# A minibinder against a helical face of PRVXT_000759

An arginine stands among the phenylalanines of this site, offering a positive charge beside hydrophobic surface. It belongs to the target, UPF0342 protein PRVXT_000759 from Proteinivoraceae, which is paired here with a 66-residue minibinder. All structures and binding effects described are computed predictions, not laboratory measurements.

Target sequence: MNVYDYAHKLVKAFKESDDYQQYKEVSEKIKSDSSSVKMLKDFRKKNFELQKLQMQGKEPSQEQMEQIQKLFETISLNKDIETFLMLEQRIGQTMSDIQKIIGDGIKLEFNPLEEEDASSQ

Starting binder: MPEWEKAKALYERAIEQAKRRLARARREDDGSPASRRKVRRLKRFLVAQLSDMFYTYMQFLQEALQ

In silico complex, binder last:
């Protein structure tokens, strides 16, 4: 079994997890409700706009901060959206843990930018 | 993905601020319904930021693979 076979098995195990299965189920519930989809999209769009503003070195206005808080309070009343965000955060953490396992376990042994001693004797 | 690395740094700063606000609210929680609602609200907001960071990461990843 080669590394690509194991990569496919990793994806299969990820998709078969309870968290991912529940995430898929609640995602279908949200997708079937256009109001819930719109609220989640609005929150994510505004939140990303705030991040972009800060990336440019600008401060969000008081009005922008109040808008994102009001959107968040509204989506927080929807238990399916709450469950969705919790599950998405959990599978995101699982992805991050997998990336750390790979990054810690597989390192380049040769760095030509640092090999001043390796070949110049 | 250099734009993802910039977005990630901003998310991480926002998440740290959300964690500090939650920790303060937990220290100030006197068991009243209002104090407990504040703790729950701040925890839910932290979860939403973590979820949004992962969603944004997946958008950048999918775009890079296109």
């Amino acid at each position: 079994m080669n590394v690509y076979d194991y990569a496919h098995k990793l994806v299969k195990a990820f998709k078969e997890s309870d968290d991912y299965q529940q995430y898929k189920e609640v995602s279908e519930k949200i997708k079937s409700d256009s109001s819930s989809v719109k609220m989640l999209k609005d929150f994510r769009k505004k939140n990303f706009e705030l991040q972009k503003l800060q990336m440019q070195g600008k401060e969000p206005s008081q009005e922008q901060m109040e808008q994102i808080q009001k959107l968040f309070e509204t989506i927080s009343l929807n238990k399916d959206i709450e469950t969705f965000l919790m599950l998405e955060q959990r599978i995101g953490q699982t992805m991050s843990d997998i990336q750390k396992i790979i990054g810690d376990g597989i390192k380049l042994e040769f760095n030509p930018l640092e090999e001043e001693d390796a070949s110049s004797q | 993905m250099p734009e993802w690395e910039k977005a990630k740094a901003l998310y991480e700063r926002a998440i740290e601020q959300a964690k500090r606000r939650l920790a303060r609210a937990r220290r100030e929680d006197d068991g009243s319904p209002a104090s407990r609602r504040k703790v729950r609200r701040l925890k839910r907001f932290l979860v939403a930021q973590l979820s949004d960071m992962f969603y944004t990461y997946m958008q950048f990843l999918q775009e890079a693979l296109q």

That arginine, target R44, begins in a salt bridge with D52 on the binder's second helix. The same helix reaches target F72 and runs along the target helix bearing L85 through Q99. The binder's first helix rests against target Q51, Q54 and M55.

Each step applies script-chosen mutations to the best design so far and is judged against it. Residues belong to the binder unless marked as the target's.

## The patch around target F72 and M86, and the first helix

Q: What do F45->Y and V47->E do to the starting design?

A: The modelled interface improves, and both mutations are carried forward. Tyrosine keeps an aromatic ring against target F72. Glutamate retains valine's contact with target M86 but not Q89, while W4 newly meets target S96. Neither mutation can be credited alone.

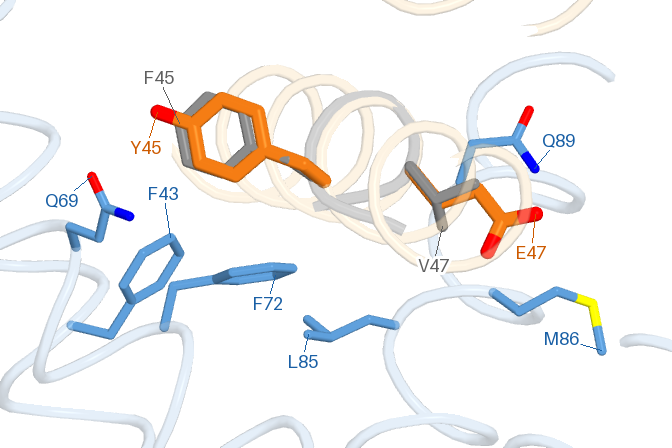
F45->Y and V47->E near target F72, M86 and Q89, with old side chains gray, new ones orange and target residues blue. Throughout, dashed lines are the polar contacts of just the one model drawn; the text goes by what most predictions agree on, which may be fewer bonds.

Q: How does the design respond to W4->T with Y11->K?

A: Predicted binding is far weaker, so the pair is dropped. W4 lies against target S96 and Y11 against target Q51, whereas the variant cannot be placed reliably. Losing broad aromatic surfaces is a plausible cause.

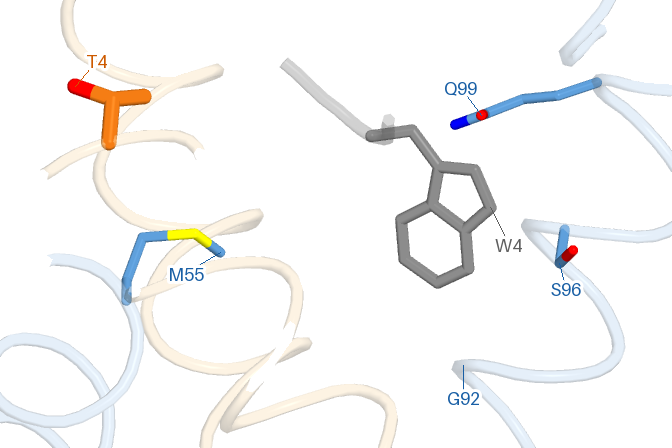
W4->T, overlaid on the earlier pose, near target G92, S96 and Q99.

Q: What about I15->Q with E47->V?

A: The modelled interface deteriorates, and neither is kept. The binder adopts a different pose. Position 15, previously without a steady partner, hydrogen-bonds to target Q69, while position 47 leaves target M86 for target L53, Q54 and P60.

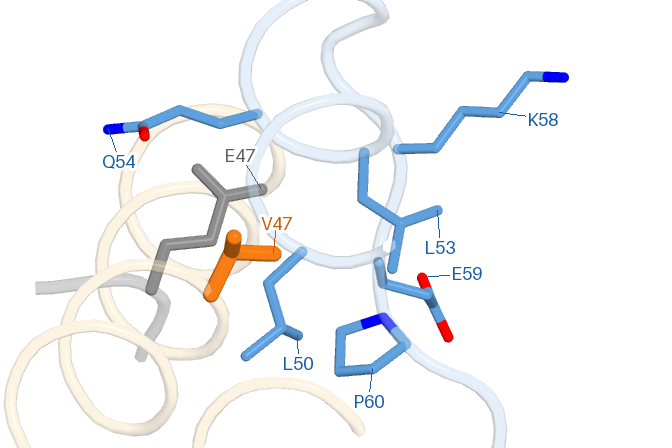
E47->V, with the old binder overlaid on the new pose, near target L53, Q54 and P60.

## The middle of the second helix

Q: Suppose E47->V comes with L50->G instead?

A: This step gives much weaker predicted binding and is discarded. V47 meets target L85 as well as M86, but glycine hardly reaches target Q89, leucine's partner. W4 also loses target S96, and L10 loses target F48. Glycine may cost both packing surface and helix stability.

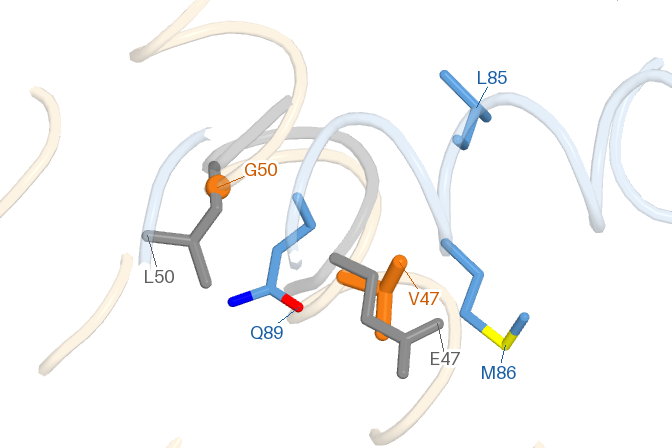
E47->V and L50->G beside target L85, M86 and Q89.

Q: What follows from Y45->F and D52->N?

A: Predicted binding is weaker, so the best design so far stands. F45 extends beyond target F72 to target I68 and Q69. Neutral N52, however, only hydrogen-bonds to target R44, giving up aspartate's salt bridge and its hydrogen bond to target N47. The lost charge may outweigh the broader packing.

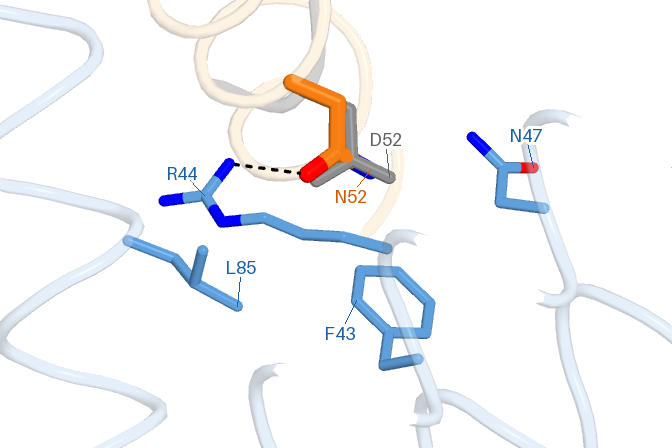
D52->N beside target F43, R44 and N47.

Q: How do Y11->N and S51->K fare?

A: The modelled interface deteriorates sharply, and the pair is rejected. Y11 normally touches target Q51, while S51 nestles against target L85 and hydrogen-bonds to target R44 and E88. The variant has no dependable placement; lysine may be too long for serine's space.

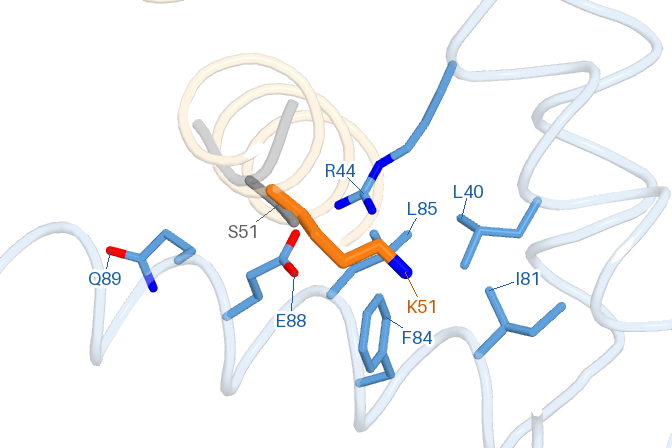
S51->K, overlaid on the earlier pose, among target R44, L85, E88 and Q89.

Q: And R13->F with S51->P?

A: Predicted binding is again far weaker, and neither stays. The binder's position becomes uncertain. R13 only grazes target Q54, so suspicion falls on proline, which removes the hydroxyl facing target R44 and E88 and tends to break helices.

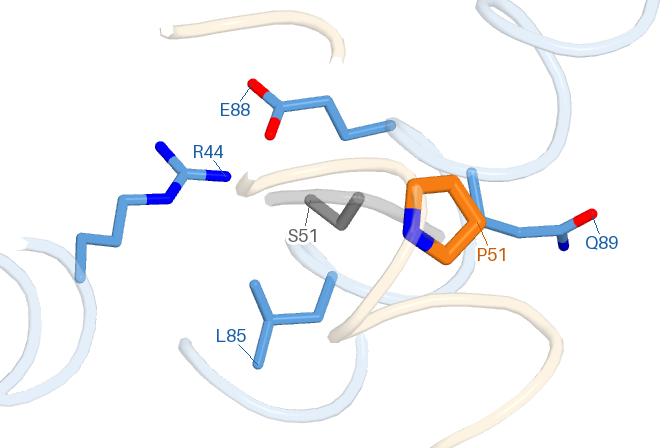
S51->P, overlaid on the earlier pose, near target R44, L85 and E88.

## The flanks near target S96 and M55

Q: What happens when I15->Q is paired with Y45->F?

A: Predicted binding is stronger, and this becomes the best design so far. In a shifted pose, Q15 hydrogen-bonds to target S96, where isoleucine has no steady contact, and F45 adds target I68 and Q69 to F72. Y11 gains a hydrogen bond to the backbone of target G92, and K6 meets target M55. L10 trades target F48 and K52 for Q54, and W4 leaves target S96. Both mutations also appear in earlier losing pairs, so the company a mutation keeps matters.

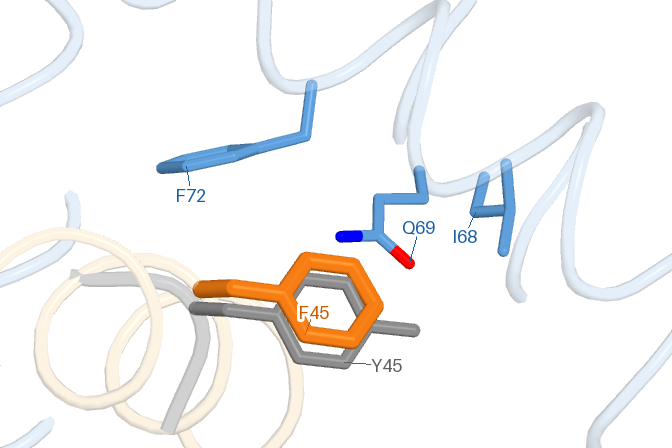
Y45->F beside target I68, Q69 and F72.

Q: What comes of two glutamates, L10->E and R13->E?

A: The modelled interface deteriorates greatly, and both are dropped. No trustworthy arrangement emerges. R13 merely brushes target Q54, but L10 covers target Q51, Q54 and M55, an uncharged patch that probably suits leucine better than a carboxylate.

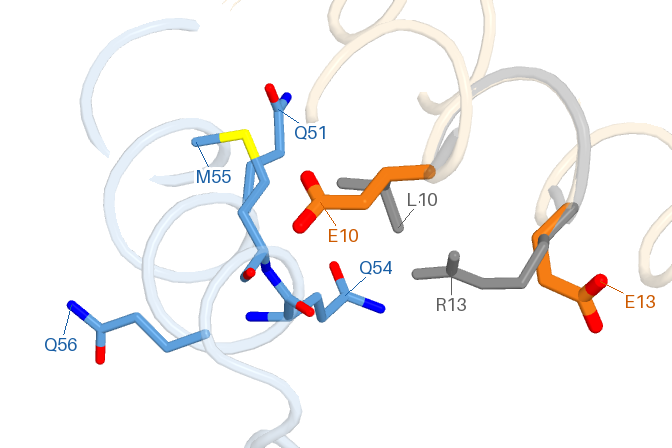
L10->E and R13->E, overlaid on the earlier pose, near target Q51, Q54 and M55.

Q: Where do A48->V and F60->K lead?

A: They lead to far weaker predicted binding and are set aside. Valine keeps alanine's neighbours, target F43, F72 and L85, but lysine abandons the ring's contacts with target F48 and M55. The pose shifts, parting Y11 from target G92 and L10 from target Q51. Extra bulk at 48 or lost hydrophobic cover at 60 could be responsible.

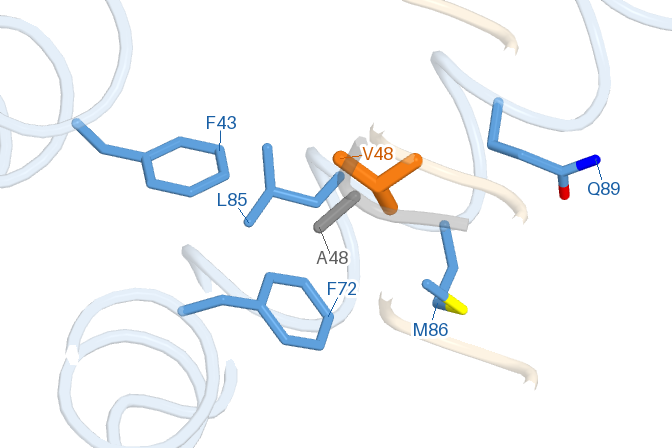
A48->V among target F43, F72 and L85.

## From target R44 across to Q89

Q: What is the effect of D52->N with M58->Q?

A: A large deterioration of the modelled interface rules this pair out. Position 58 has no steady target partner in either form. N52 stays against target F43 and N47, and a backbone hydrogen bond links it to target Q51, but the salt bridge with target R44 becomes an ordinary hydrogen bond. This again suggests that the charge matters.

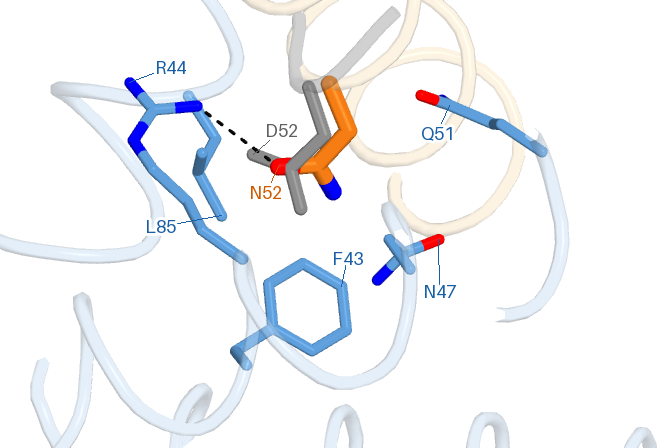
D52->N near target F43, R44, N47 and Q51.

Q: How does E47->V do alongside M53->Y?

A: Predicted binding is much weaker, and nothing is carried forward. Beforehand, E47 lies against target M86 and Q89, and M53 against target Q51; afterwards, the binder has no reliable position. A rigid ring may fit poorly where flexible methionine sits.

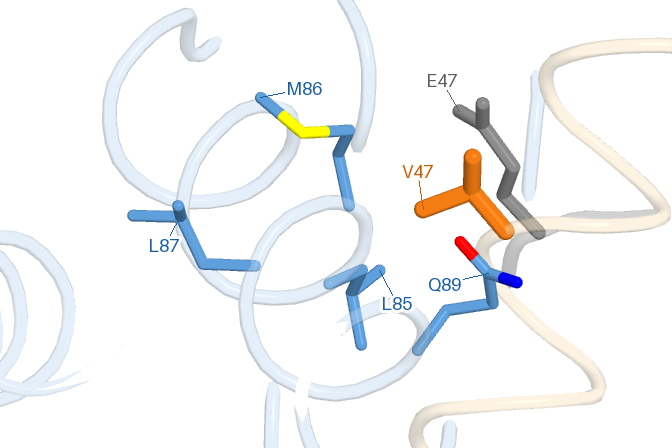
E47->V, overlaid on the earlier pose, near target L85, M86 and Q89.

Q: And how does E47->V do alongside D29->S?

A: The modelled interface improves, and both mutations join the best design so far. Valine touches target M86 and Q89 just as glutamate does, and loop position 29 has no steady target contact either way. Binder R44 gains a hydrogen bond to target S76 and loses its packing against target E82, though their salt bridge remains. A48 loses target L85. These contacts do not clearly explain the gain.

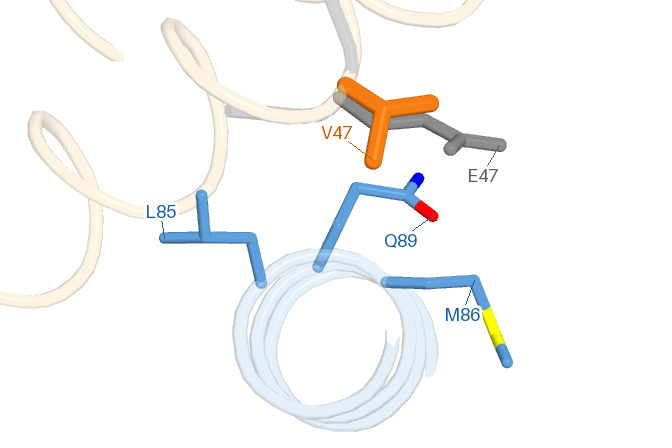
E47->V beside target L85, M86 and Q89.

Q: What if the neighbouring mutations D52->N and M53->Y come together?

A: Far weaker predicted binding results, so both are rejected. The variant cannot be positioned with confidence. It lacks both the charge that pairs with target R44 and the methionine that meets target Q51, and their effects cannot be separated.

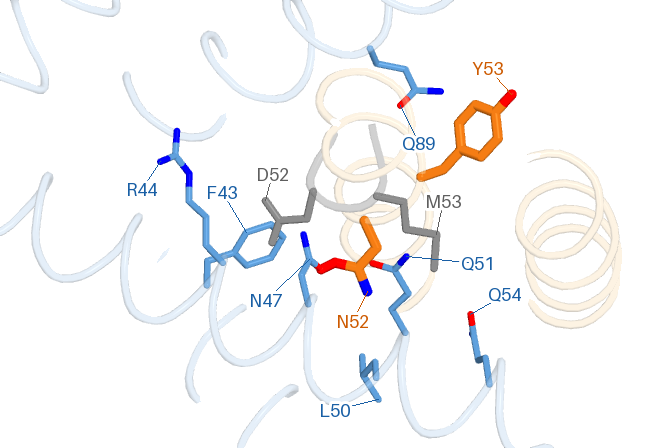
D52->N and M53->Y near target R44, N47 and Q51.

Q: What do K6->F and S51->T bring?

A: The modelled interface deteriorates markedly, and the step is discarded. F6 still meets target M55, but T51 only rests against target E88, losing serine's hydrogen bond there and its contacts with target L85 and Q89. In the shifted pose, R41 gains a salt bridge with target E73 while Y11 leaves target G92. Even an added methyl group may crowd position 51.

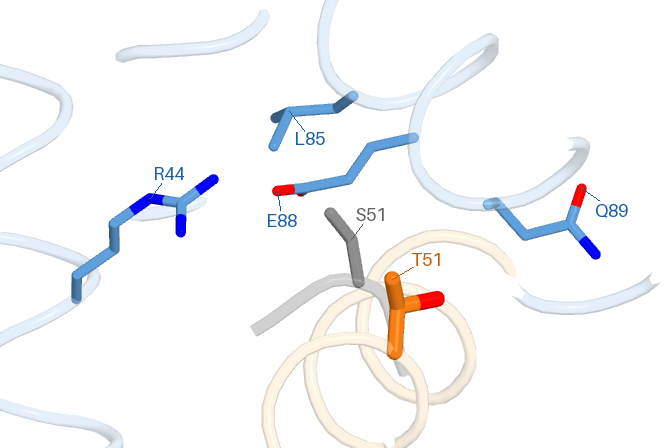
S51->T among target R44, L85, E88 and Q89.

## The span from target F72 to Q99

Q: How about F45->L with Y57->M?

A: Predicted binding becomes far weaker, and neither is retained. The mutations remove the ring covering target I68, Q69 and F72 and the tyrosine that hydrogen-bonds to target Q99. Either loss could explain why the binder's placement is now uncertain.

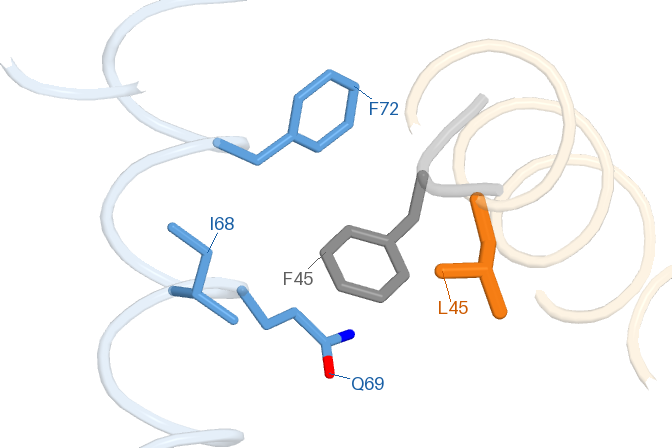
F45->L, overlaid on the earlier pose, beside target I68, Q69 and F72.

Q: What results from Y11->L and L50->Q?

A: The modelled interface deteriorates severely, so the pair is dropped. No dependable complex is predicted. Leucine's side chain cannot reproduce Y11's hydrogen bond to the backbone of target G92, and glutamine may replace L50's nonpolar surface against target Q89 poorly.

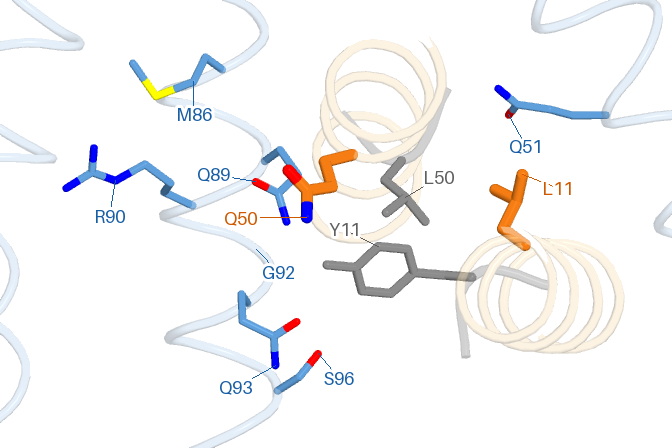
Y11->L and L50->Q, overlaid on the earlier pose, near target Q89, G92 and Q93.

Q: What happens with the binder's R44->K and L50->N?

A: Predicted binding is much weaker, leaving the best design so far in place. Lysine keeps target F72 and the salt bridge with target E82 but loses the hydrogen bond to target S76. N50 scarcely reaches target Q89, and L10 loses target M55. Preserving the charge at 44 is not enough in this pair.

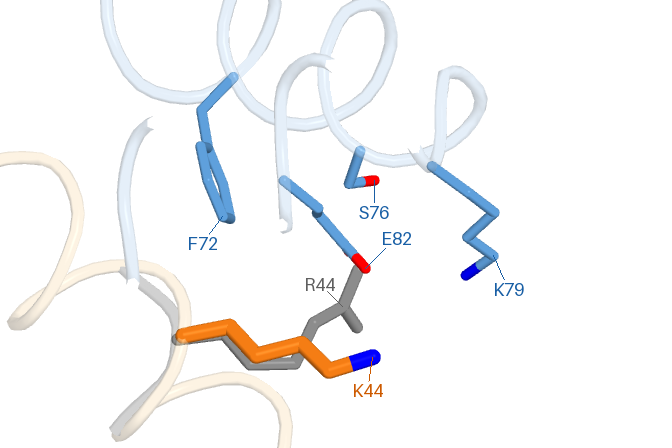
Binder R44->K near target F72, S76, K79 and E82.

Q: And the binder's R44->K with D52->F?

A: The modelled interface deteriorates greatly, and both are rejected. The variant finds no reliable seat, so lysine's contacts are unknown. Phenylalanine can offer neither D52's salt bridge to target R44 nor its hydrogen bond to target N47, making it a plausible cause.

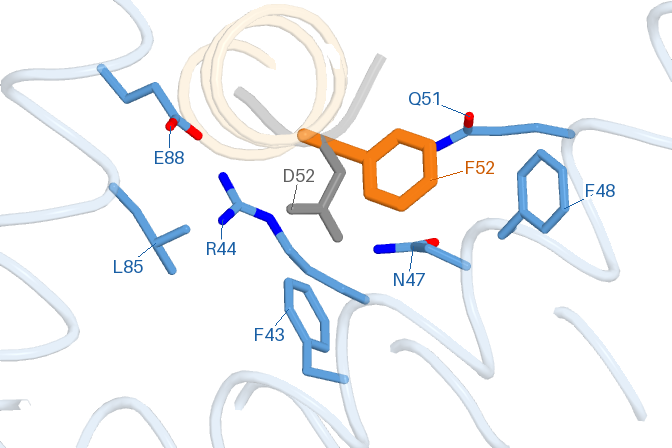
D52->F, overlaid on the earlier pose, among target F43, R44, N47 and E88.

## The whole interface

The best design overall comes from the step combining D29->S and E47->V: MPEWEKAKALYERAQEQAKRRLARARRESDGSPASRRKVRRLKRFLVAQLSDMFYTYMQFLQEALQ

Its interface is confidently modelled, and its predicted binding is far stronger than the starting design's. Positions 45 and 47 are back to their original residues, so only I15->Q and D29->S distinguish it. Neither is tested alone.

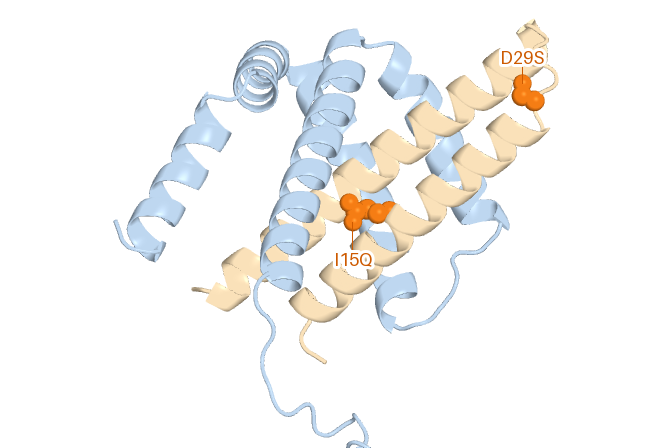
The final complex, with the target pale blue, the binder pale orange and the side chains from I15->Q and D29->S as orange spheres.

What does this target want from a binder? Because the mutations come in pairs, each preference is an inference. At the centre, the predictions favor a negatively charged aspartate at 52, facing target R44 and N47, and a small serine at 51, bonding to target E88. Around these they favor hydrophobic packing: an aromatic ring at 45 and a small alanine at 48 against target F72, leucine at 50 against target Q89, methionine at 53 against target Q51, and L10 and F60 over target M55.

Toward the edges, the predictions favor hydrogen-bonding side chains with reach: Y11 to the backbone of target G92, Q15 to target S96, Y57 to target Q99, and binder R44 to target S76 beside its salt bridge with target E82. Position 47 accepts valine or glutamate, depending on context. The predictions disfavor neutralizing 52, enlarging 51, putting glycine or proline in the middle of the second helix, and replacing the hydrophobic residues at 10, 50 or 60 with polar or charged ones.